User: How can a small helical binder grip a surface where exposed aromatic rings lie among acidic side chains? It has to cover greasy patches while leaving nearby charges with water or a partner. The target is diaminohydroxyphosphoribosylamino-pyrimidine deaminase from Eurotiomycetidae.

Target: MQFHEFLHVIGPEVDDAEEEAFSLFSQQLPSHTLGFVDSRASTLDLTIHGRDFVIRQSPTILSSTRSGGTTGAVVWKITPLIAEWLSSKQNIFWTSSVLNPDSTIVELGCGISGLIAMTLAPSVSHYIVTDQEYVHRLLKENLESNSRATGTGTGKTSTTTSRHHNHHNGRRSRKQTHFSSGCQPDDPMANIIFTTLDWEFDSPSTLKQVLDIRVQGAESHPSSGSQHNATSGKKGEEPREMEGAAKGDPGFDLLLACDCIYNDALIEPFVQTCADICRLRPGFIPPSSPSPEGEGEGMGTCVQESSSFAADRRNPTVCVIAQQLRAPDVFESWLQAALEEFWVWRVCDEVAGKELEGGSGYVVHVLVLRG

Starting minibinder: MEELREIAEFLREMLQEIIEYMEEHPDLSSDERKAARRIFRFLAKKLWEVEEKIEEIEREEEE

Co-folded model of the target and the binder:
Amino acid sequence: MQFHEFLHVIGPEVDDAEEEAFSLFSQQLPSHTLGFVDSRASTLDLTIHGRDFVIRQSPTILSSTRSGGTTGAVVWKITPLIAEWLSSKQNIFWTSSVLNPDSTIVELGCGISGLIAMTLAPSVSHYIVTDQEYVHRLLKENLESNSRATGTGTGKTSTTTSRHHNHHNGRRSRKQTHFSSGCQPDDPMANIIFTTLDWEFDSPSTLKQVLDIRVQGAESHPSSGSQHNATSGKKGEEPREMEGAAKGDPGFDLLLACDCIYNDALIEPFVQTCADICRLRPGFIPPSSPSPEGEGEGMGTCVQESSSFAADRRNPTVCVIAQQLRAPDVFESWLQAALEEFWVWRVCDEVAGKELEGGSGYVVHVLVLRG
Amino acid sequence: MEELREIAEFLREMLQEIIEYMEEHPDLSSDERKAARRIFRFLAKKLWEVEEKIEEIEREEEE
């Protein structure tokens, strides 16, 4: 499927923030089914595509008054919905190959759960999760305890997990859970990497470089002659050679932000961070809409005249913004800022499905950087 | 609490009236549409604030 065809199927284009806000907020929205999964629980049991997760969260951190907010300390109801929706292989993101096994994903404001990352990472090349430092410990614990390769997966059925990962005594336990995978060949979580990203102060231009460090530099030494005694002959593939930034691709296939828009003071930094990440790849030039003559040479191209690199053309980064509809003025301000940098589509009901369709109180937009 | 719920119901009513007015008058000028949408946005924000306060009180009563 061509990239412009993917955008056609995803839903209607949005070009006016006031009209979009009016359309969305004029719906009858549920008032009591949104928000947190359970803000007072220290653990949550969640199931996504038949896979069980036990997520530890921190009601205590949620109630703190830290600068920059702490809403990522507990799981929001939208998070498991997005995890289920975006990880479904029948989703247009997969059937169009926008997401594929070679994809690299970056998530902004991932929170403590890692739930979306854990459901997507087995199906992509690399997944970078970003947030503030305060989420790091719990996120690491959740990634480690829910790893399929640890053998503790069946432990969830035994509920032996009355042991909370509260190791906050200022002193490390000698029985420290090891943050590198203890499970060699079948650890699907080995490709999830956390890094901090402050929307106001950090530049995301080198964000993808964490993959070189965390992945053992495999991508920087493709000719290392790695002996591929992996379980399948497919593991015989050498990591790709890194000639500069990711073999000429410093960017990402997908940028995901789930429920990041709630503080009007952070709207501009957030939009700018999204734009800076997406700017690591070429922007999108739409084909002439209903242009009658010439199909544009099979154009609909993601790449303008910069196609002087005819051999290595890549699609623009697809930026997915999922959110609960909250304060309409904050939403409109975000969308006004976003429309300056991005083409915007709203994900239609047929693509979103029942849990995310119109009237649900949630909305998903697809953003693509302007050319 | 009951007063907050009454305010929320009134705001929902006003929002619905604005929606119906715009549907019944497709001939509104561009400026008139923008004005109506801005009034809608203001009232919808107030409804959101009232609903958030109701939820906060209900959450505290469960604690």

Expert: All structures and binding effects here are computed, not measured, and may be mistaken. The binder's first helix rests Ile19 and Met22 against target Phe22. Its second helix supplies Arg37, Arg38 and Phe40 to the target helix spanning Glu18 to Ser26, and Arg41, Lys45 and Trp48 to the target's Arg326 to Glu332 stretch. Each variant is made from the best binder so far, the parent.

User: What happens with phenylalanine 40 to isoleucine and glutamate 55 to glutamine?

Expert: Predicted affinity falls sharply, and the variant has no reliable placement. In the parent, Phe40 lies against target Phe22, Phe25 and Ser26, while Glu55 has no lasting contact. Losing the flat ring is the likelier cause, though the edits are not separated.

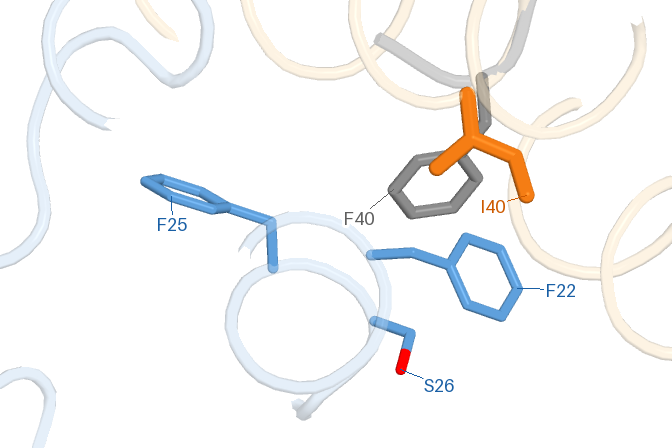
Phenylalanine 40 to isoleucine, overlaid on the parent's pose, with the old side chain gray, the new one orange, and target Phe22, Phe25 and Ser26 blue. These views use one predicted model apiece and draw its polar contacts as dashes; the description keeps to bonds found in a majority of the models.

User: And lysine 34 to tyrosine with arginine 41 to histidine?

Expert: This variant is predicted to bind worse. Tyr34 leans on target Glu18, which Lys34 only grazes. His41 turns toward target Glu18 and Phe22, giving up arginine's contact with Asp329 and salt bridge to Glu332. Binder Arg37 and Arg38 gain salt bridges, apparently without making up the loss.

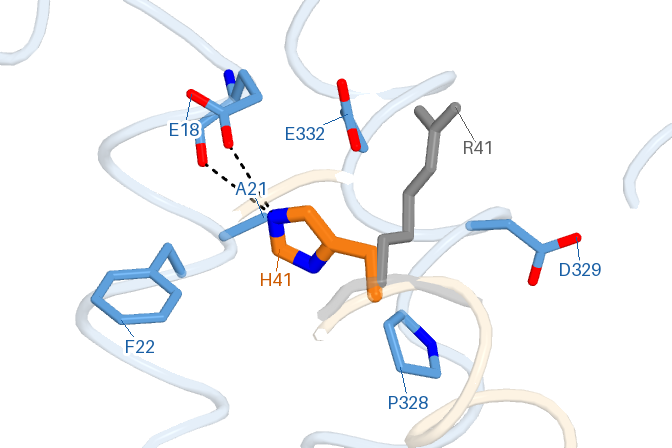
Arginine 41 to histidine, with target Glu18, Phe22, Asp329 and Glu332.

User: What about phenylalanine 40 to histidine with tryptophan 48 to tyrosine?

Expert: Predicted affinity rises, and this becomes the parent. His40 still meets target Phe22 and Phe25, though not Ser26, and Tyr48 keeps tryptophan's contacts with target Arg326 and Ala327. Binder Arg41 and Ala44 now reach target Pro328, and Arg37 pairs with target Glu18. Smaller rings may let the helix settle closer, but neither edit can take sole credit.

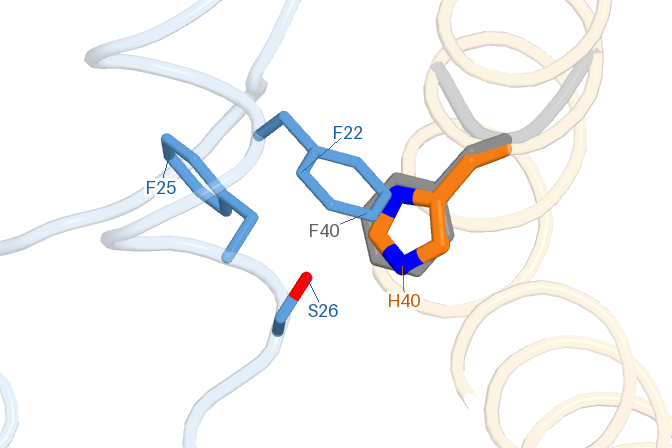
Phenylalanine 40 to histidine, beside target Phe22, Phe25 and Ser26.

User: Lysine 34 to arginine and glutamate 61 to methionine?

Expert: Predicted binding is about the same, so the parent stays. Either positive side chain at 34 only brushes target Glu18, and position 61 makes no consistent contact before or after.

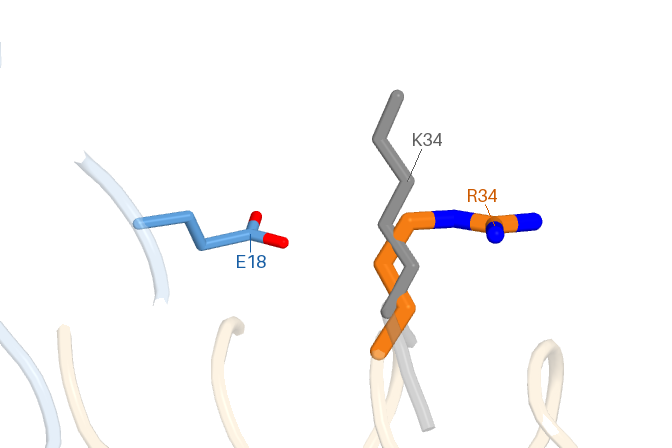
Lysine 34 to arginine, near target Glu18.

User: How do lysine 45 to tyrosine and tyrosine 48 to glutamate fare?

Expert: The variant is predicted to bind far worse, with no dependable bound arrangement. It removes both Lys45's salt bridge to target Asp329 and the ring covering target Arg326 and Ala327. Making the binder more negative beside an acidic patch probably adds to the cost.

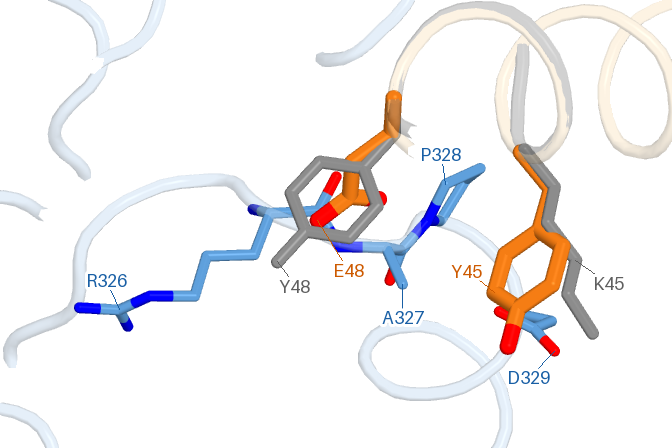
Lysine 45 to tyrosine and tyrosine 48 to glutamate, overlaid on the parent's pose, with target Arg326 through Asp329.

User: What does glutamate 55 to isoleucine do?

Expert: It leaves predicted affinity essentially unchanged and is not kept. Ile55 nestles against target loop residues His32, Thr33 and Leu34, a stretch glutamate hardly reaches. Binder Glu52 gains a hydrogen bond to target His32, but Ala44 loses target Pro328. Added contact need not mean better predicted binding.

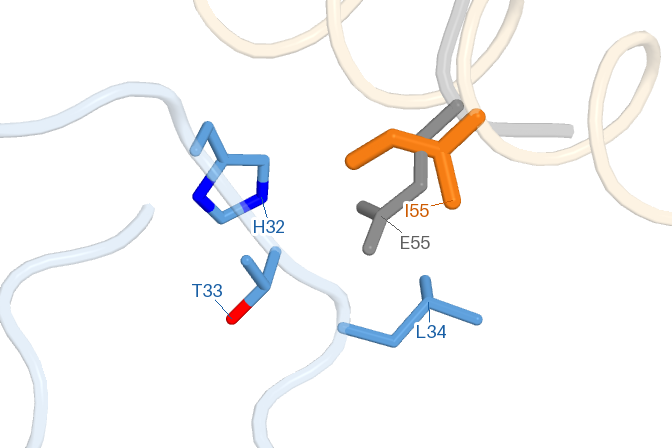
Glutamate 55 to isoleucine, with target His32, Thr33 and Leu34.

User: Arginine 37 to alanine, tyrosine 48 to histidine and glutamate 51 to isoleucine?

Expert: Predicted affinity falls steeply, and the binder's position becomes uncertain. Alanine cannot replace Arg37's salt bridge to target Glu18 or its reach across Glu19 and Phe22, and histidine offers a smaller ring at 48. Binder Glu51 has no stable contact to lose, so the other edits are the stronger suspects.

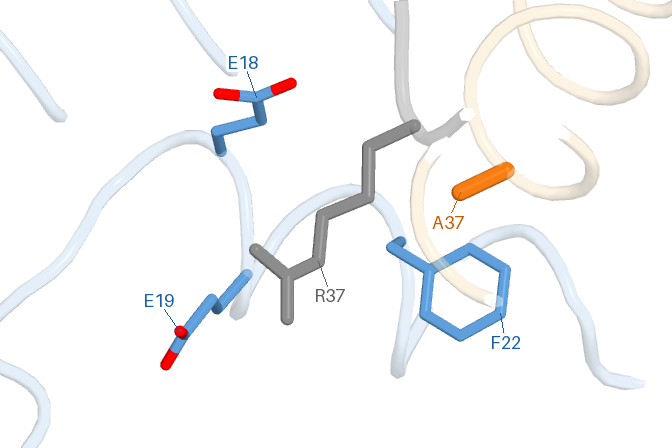
Arginine 37 to alanine, with target Glu18, Glu19 and Phe22.

User: What about arginine 37 to isoleucine, alanine 44 to valine and glutamate 62 to glutamine?

Expert: Predicted binding holds level, and the parent stays. Ile37 touches target Glu18 and Phe22 without a salt bridge, Val44 adds target Phe25, and Gln62 drops a faint contact with target Arg40. Elsewhere, binder Arg33 pairs with target Glu19 and His40 hydrogen-bonds to target Ser26, while binder Lys45 and Tyr48 lose some packing. The charge at 37 seems dispensable in this combination.

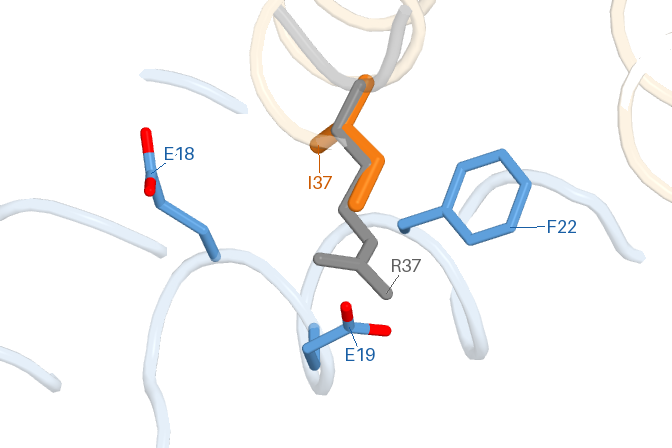
Arginine 37 to isoleucine, with target Glu18, Glu19 and Phe22.

User: Glutamine 16 to glutamate, alanine 44 to glutamate and lysine 45 to arginine?

Expert: Much weaker binding is predicted, with no trustworthy pose. In the parent, Gln16 is outside the interface, Ala44 sits on target Pro328, and Lys45 pairs with target Asp329. Arginine preserves that positive charge, so a carboxylate crowded into position 44 is a plausible but unisolated cause.

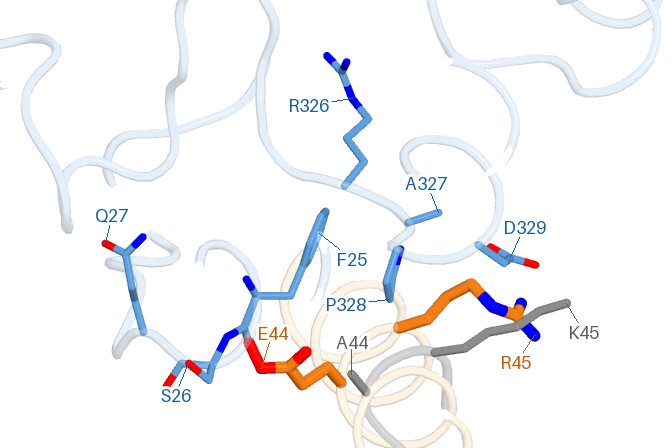
Lysine 45 to arginine and alanine 44 to glutamate, with target Phe25, Pro328 and Asp329.

User: And arginine 37 to tryptophan with histidine 40 to asparagine?

Expert: Predicted affinity falls a long way, and no convincing complex emerges. Both original side chains touch target Phe22. Tryptophan may be too bulky there, or asparagine may cover target Phe22 and Phe25 less well than a ring does.

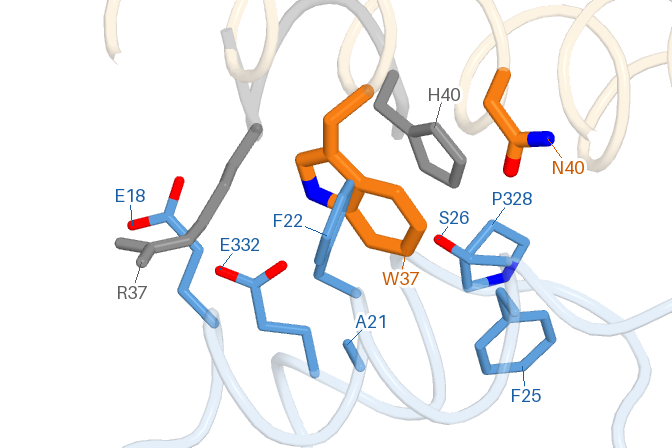
Arginine 37 to tryptophan and histidine 40 to asparagine, with target Glu18, Phe22, Phe25 and Ser26.

User: What does arginine 37 to tyrosine do?

Expert: This variant is predicted to bind better and becomes the parent. Tyr37 gives up the salt bridge but lies across target Glu18, Glu19 and Phe22, while binder His40 gains a hydrogen bond to target Ser26. Tyrosine plausibly suits this mixed spot, offering a ring to the phenylalanine and a hydroxyl that tolerates polar neighbours.

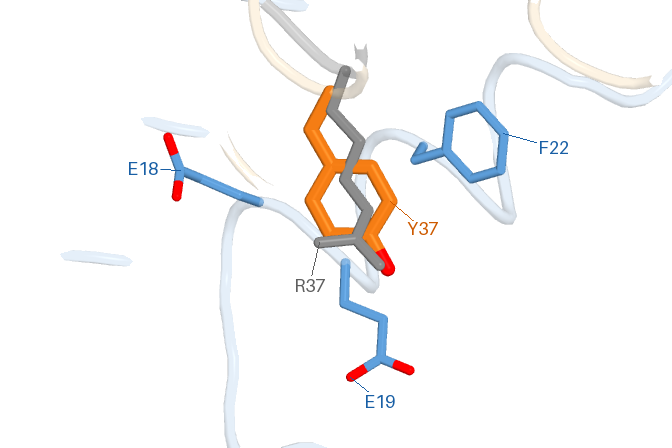
Arginine 37 to tyrosine, with target Glu18, Glu19 and Phe22.

User: Tyrosine 37 to histidine, arginine 41 to methionine and glutamate 62 to glycine?

Expert: Together they bring a large fall in predicted affinity. His37 retains only target Phe22, and Met41 touches target Ala21 and Pro328 but cannot form the salt bridge to Glu332. Binder His40 also loses target Phe25 and its bond to Ser26. Position 62 remains marginal, so the damage probably comes from 37, 41 or both.

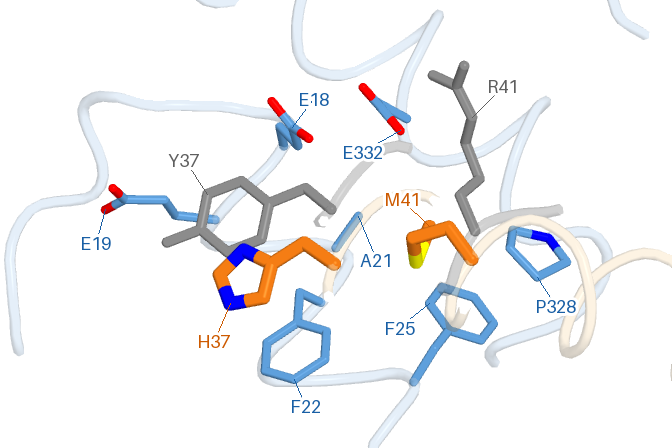
Arginine 41 to methionine and tyrosine 37 to histidine, with target Ala21, Phe22, Pro328 and Glu332.

User: How about arginine 41 to lysine?

Expert: It is predicted to bind about as well, and arginine stays. Lysine reproduces the contacts with target Pro328, Asp329 and Glu332, including the salt bridge. A long, positive side chain seems to be what matters.

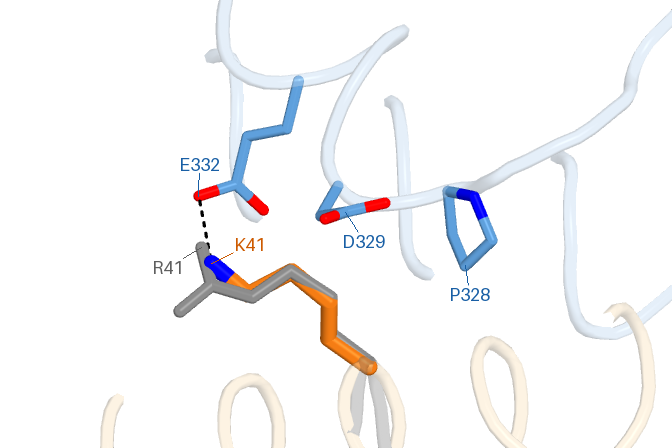
Arginine 41 to lysine, with target Pro328, Asp329 and Glu332.

User: Glutamate 62 to aspartate?

Expert: Predicted affinity hardly moves, so the parent stays. Shortening this side chain near the binder's end removes only a glancing contact with target Arg40.

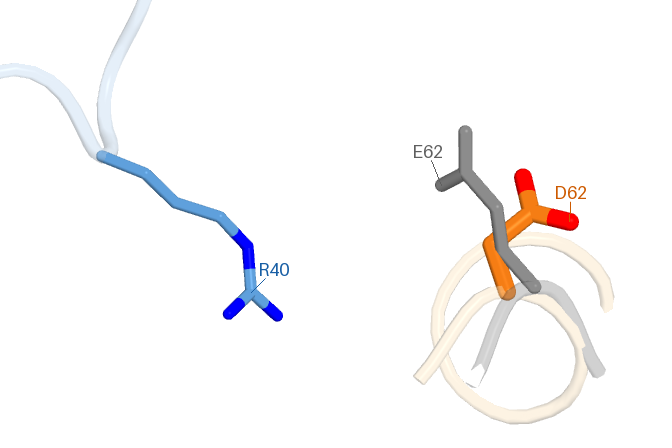
Glutamate 62 to aspartate, with target Arg40.

User: What happens with histidine 40 to phenylalanine?

Expert: Predicted affinity falls, so histidine stays. Phenylalanine touches the same target residues, Phe22, Phe25 and Ser26, but its ring cannot hydrogen-bond to the serine. This isolated edit suggests that a compact, polar ring fits the boundary between aromatic and polar surface.

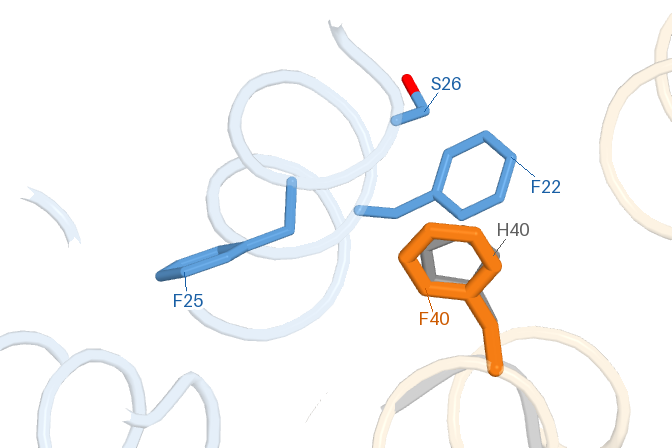
Histidine 40 to phenylalanine, with target Phe22, Phe25 and Ser26.

User: And methionine 22 to valine, glutamate 51 to glutamine and glutamate 55 to asparagine?

Expert: The variant is predicted to bind better, and its edits are kept. Binder Val22 preserves methionine's contact with target Phe22. Gln51 now rests against target Ser31 and Asn55 hydrogen-bonds to that serine's backbone, where the glutamates make little or no contact. Amides can donate hydrogen bonds that carboxylates cannot, which may help, although each edit's share is unknown.

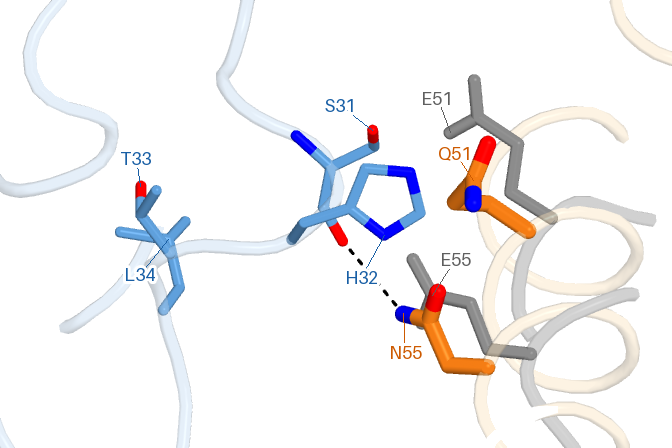
Glutamate 55 to asparagine and glutamate 51 to glutamine, with target Ser31 through Leu34.

User: Which design comes out best overall?

Expert: That latest variant, which is predicted to bind far better than the start and has a confidently modelled interface. It carries Val22, Tyr37, His40, Tyr48, Gln51 and Asn55.

Final sequence: MEELREIAEFLREMLQEIIEYVEEHPDLSSDERKAAYRIHRFLAKKLYEVQEKINEIEREEEE

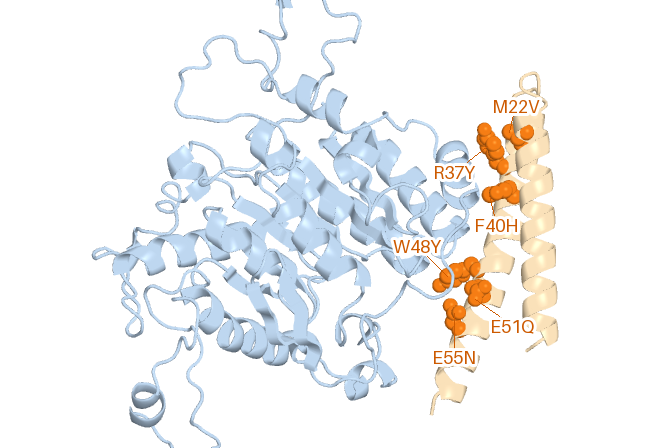
The whole final complex, with the target pale blue, the binder pale orange, and side chains that differ from the start as orange spheres.

User: So what does this target want from a binder?

Expert: The predictions favor a helix that covers target Phe22 and Phe25 with moderately sized, polar rings: tyrosine at binder position 37 and histidine at 40, supported by nonpolar residues at 19 and 22. They favor long, positive side chains facing target Glu332 and Asp329, namely arginine or lysine at 41 and lysine at 45, while binder Arg38 pairs with target Glu18. Alanine or valine at 44 fits against target Pro328, tyrosine at 48 covers target Arg326 and Ala327, and neutral amides at 51 and 55 meet target Ser31.

Variants predicted to bind worse lose the ring at 40 or the charge at 41 or 45, put glutamate at 44 or 48, or carry alanine, histidine or tryptophan at 37. These warnings come from combined edits, so each is tentative. The edits tried at peripheral positions 34, 61 and 62 show no sign of a predicted benefit.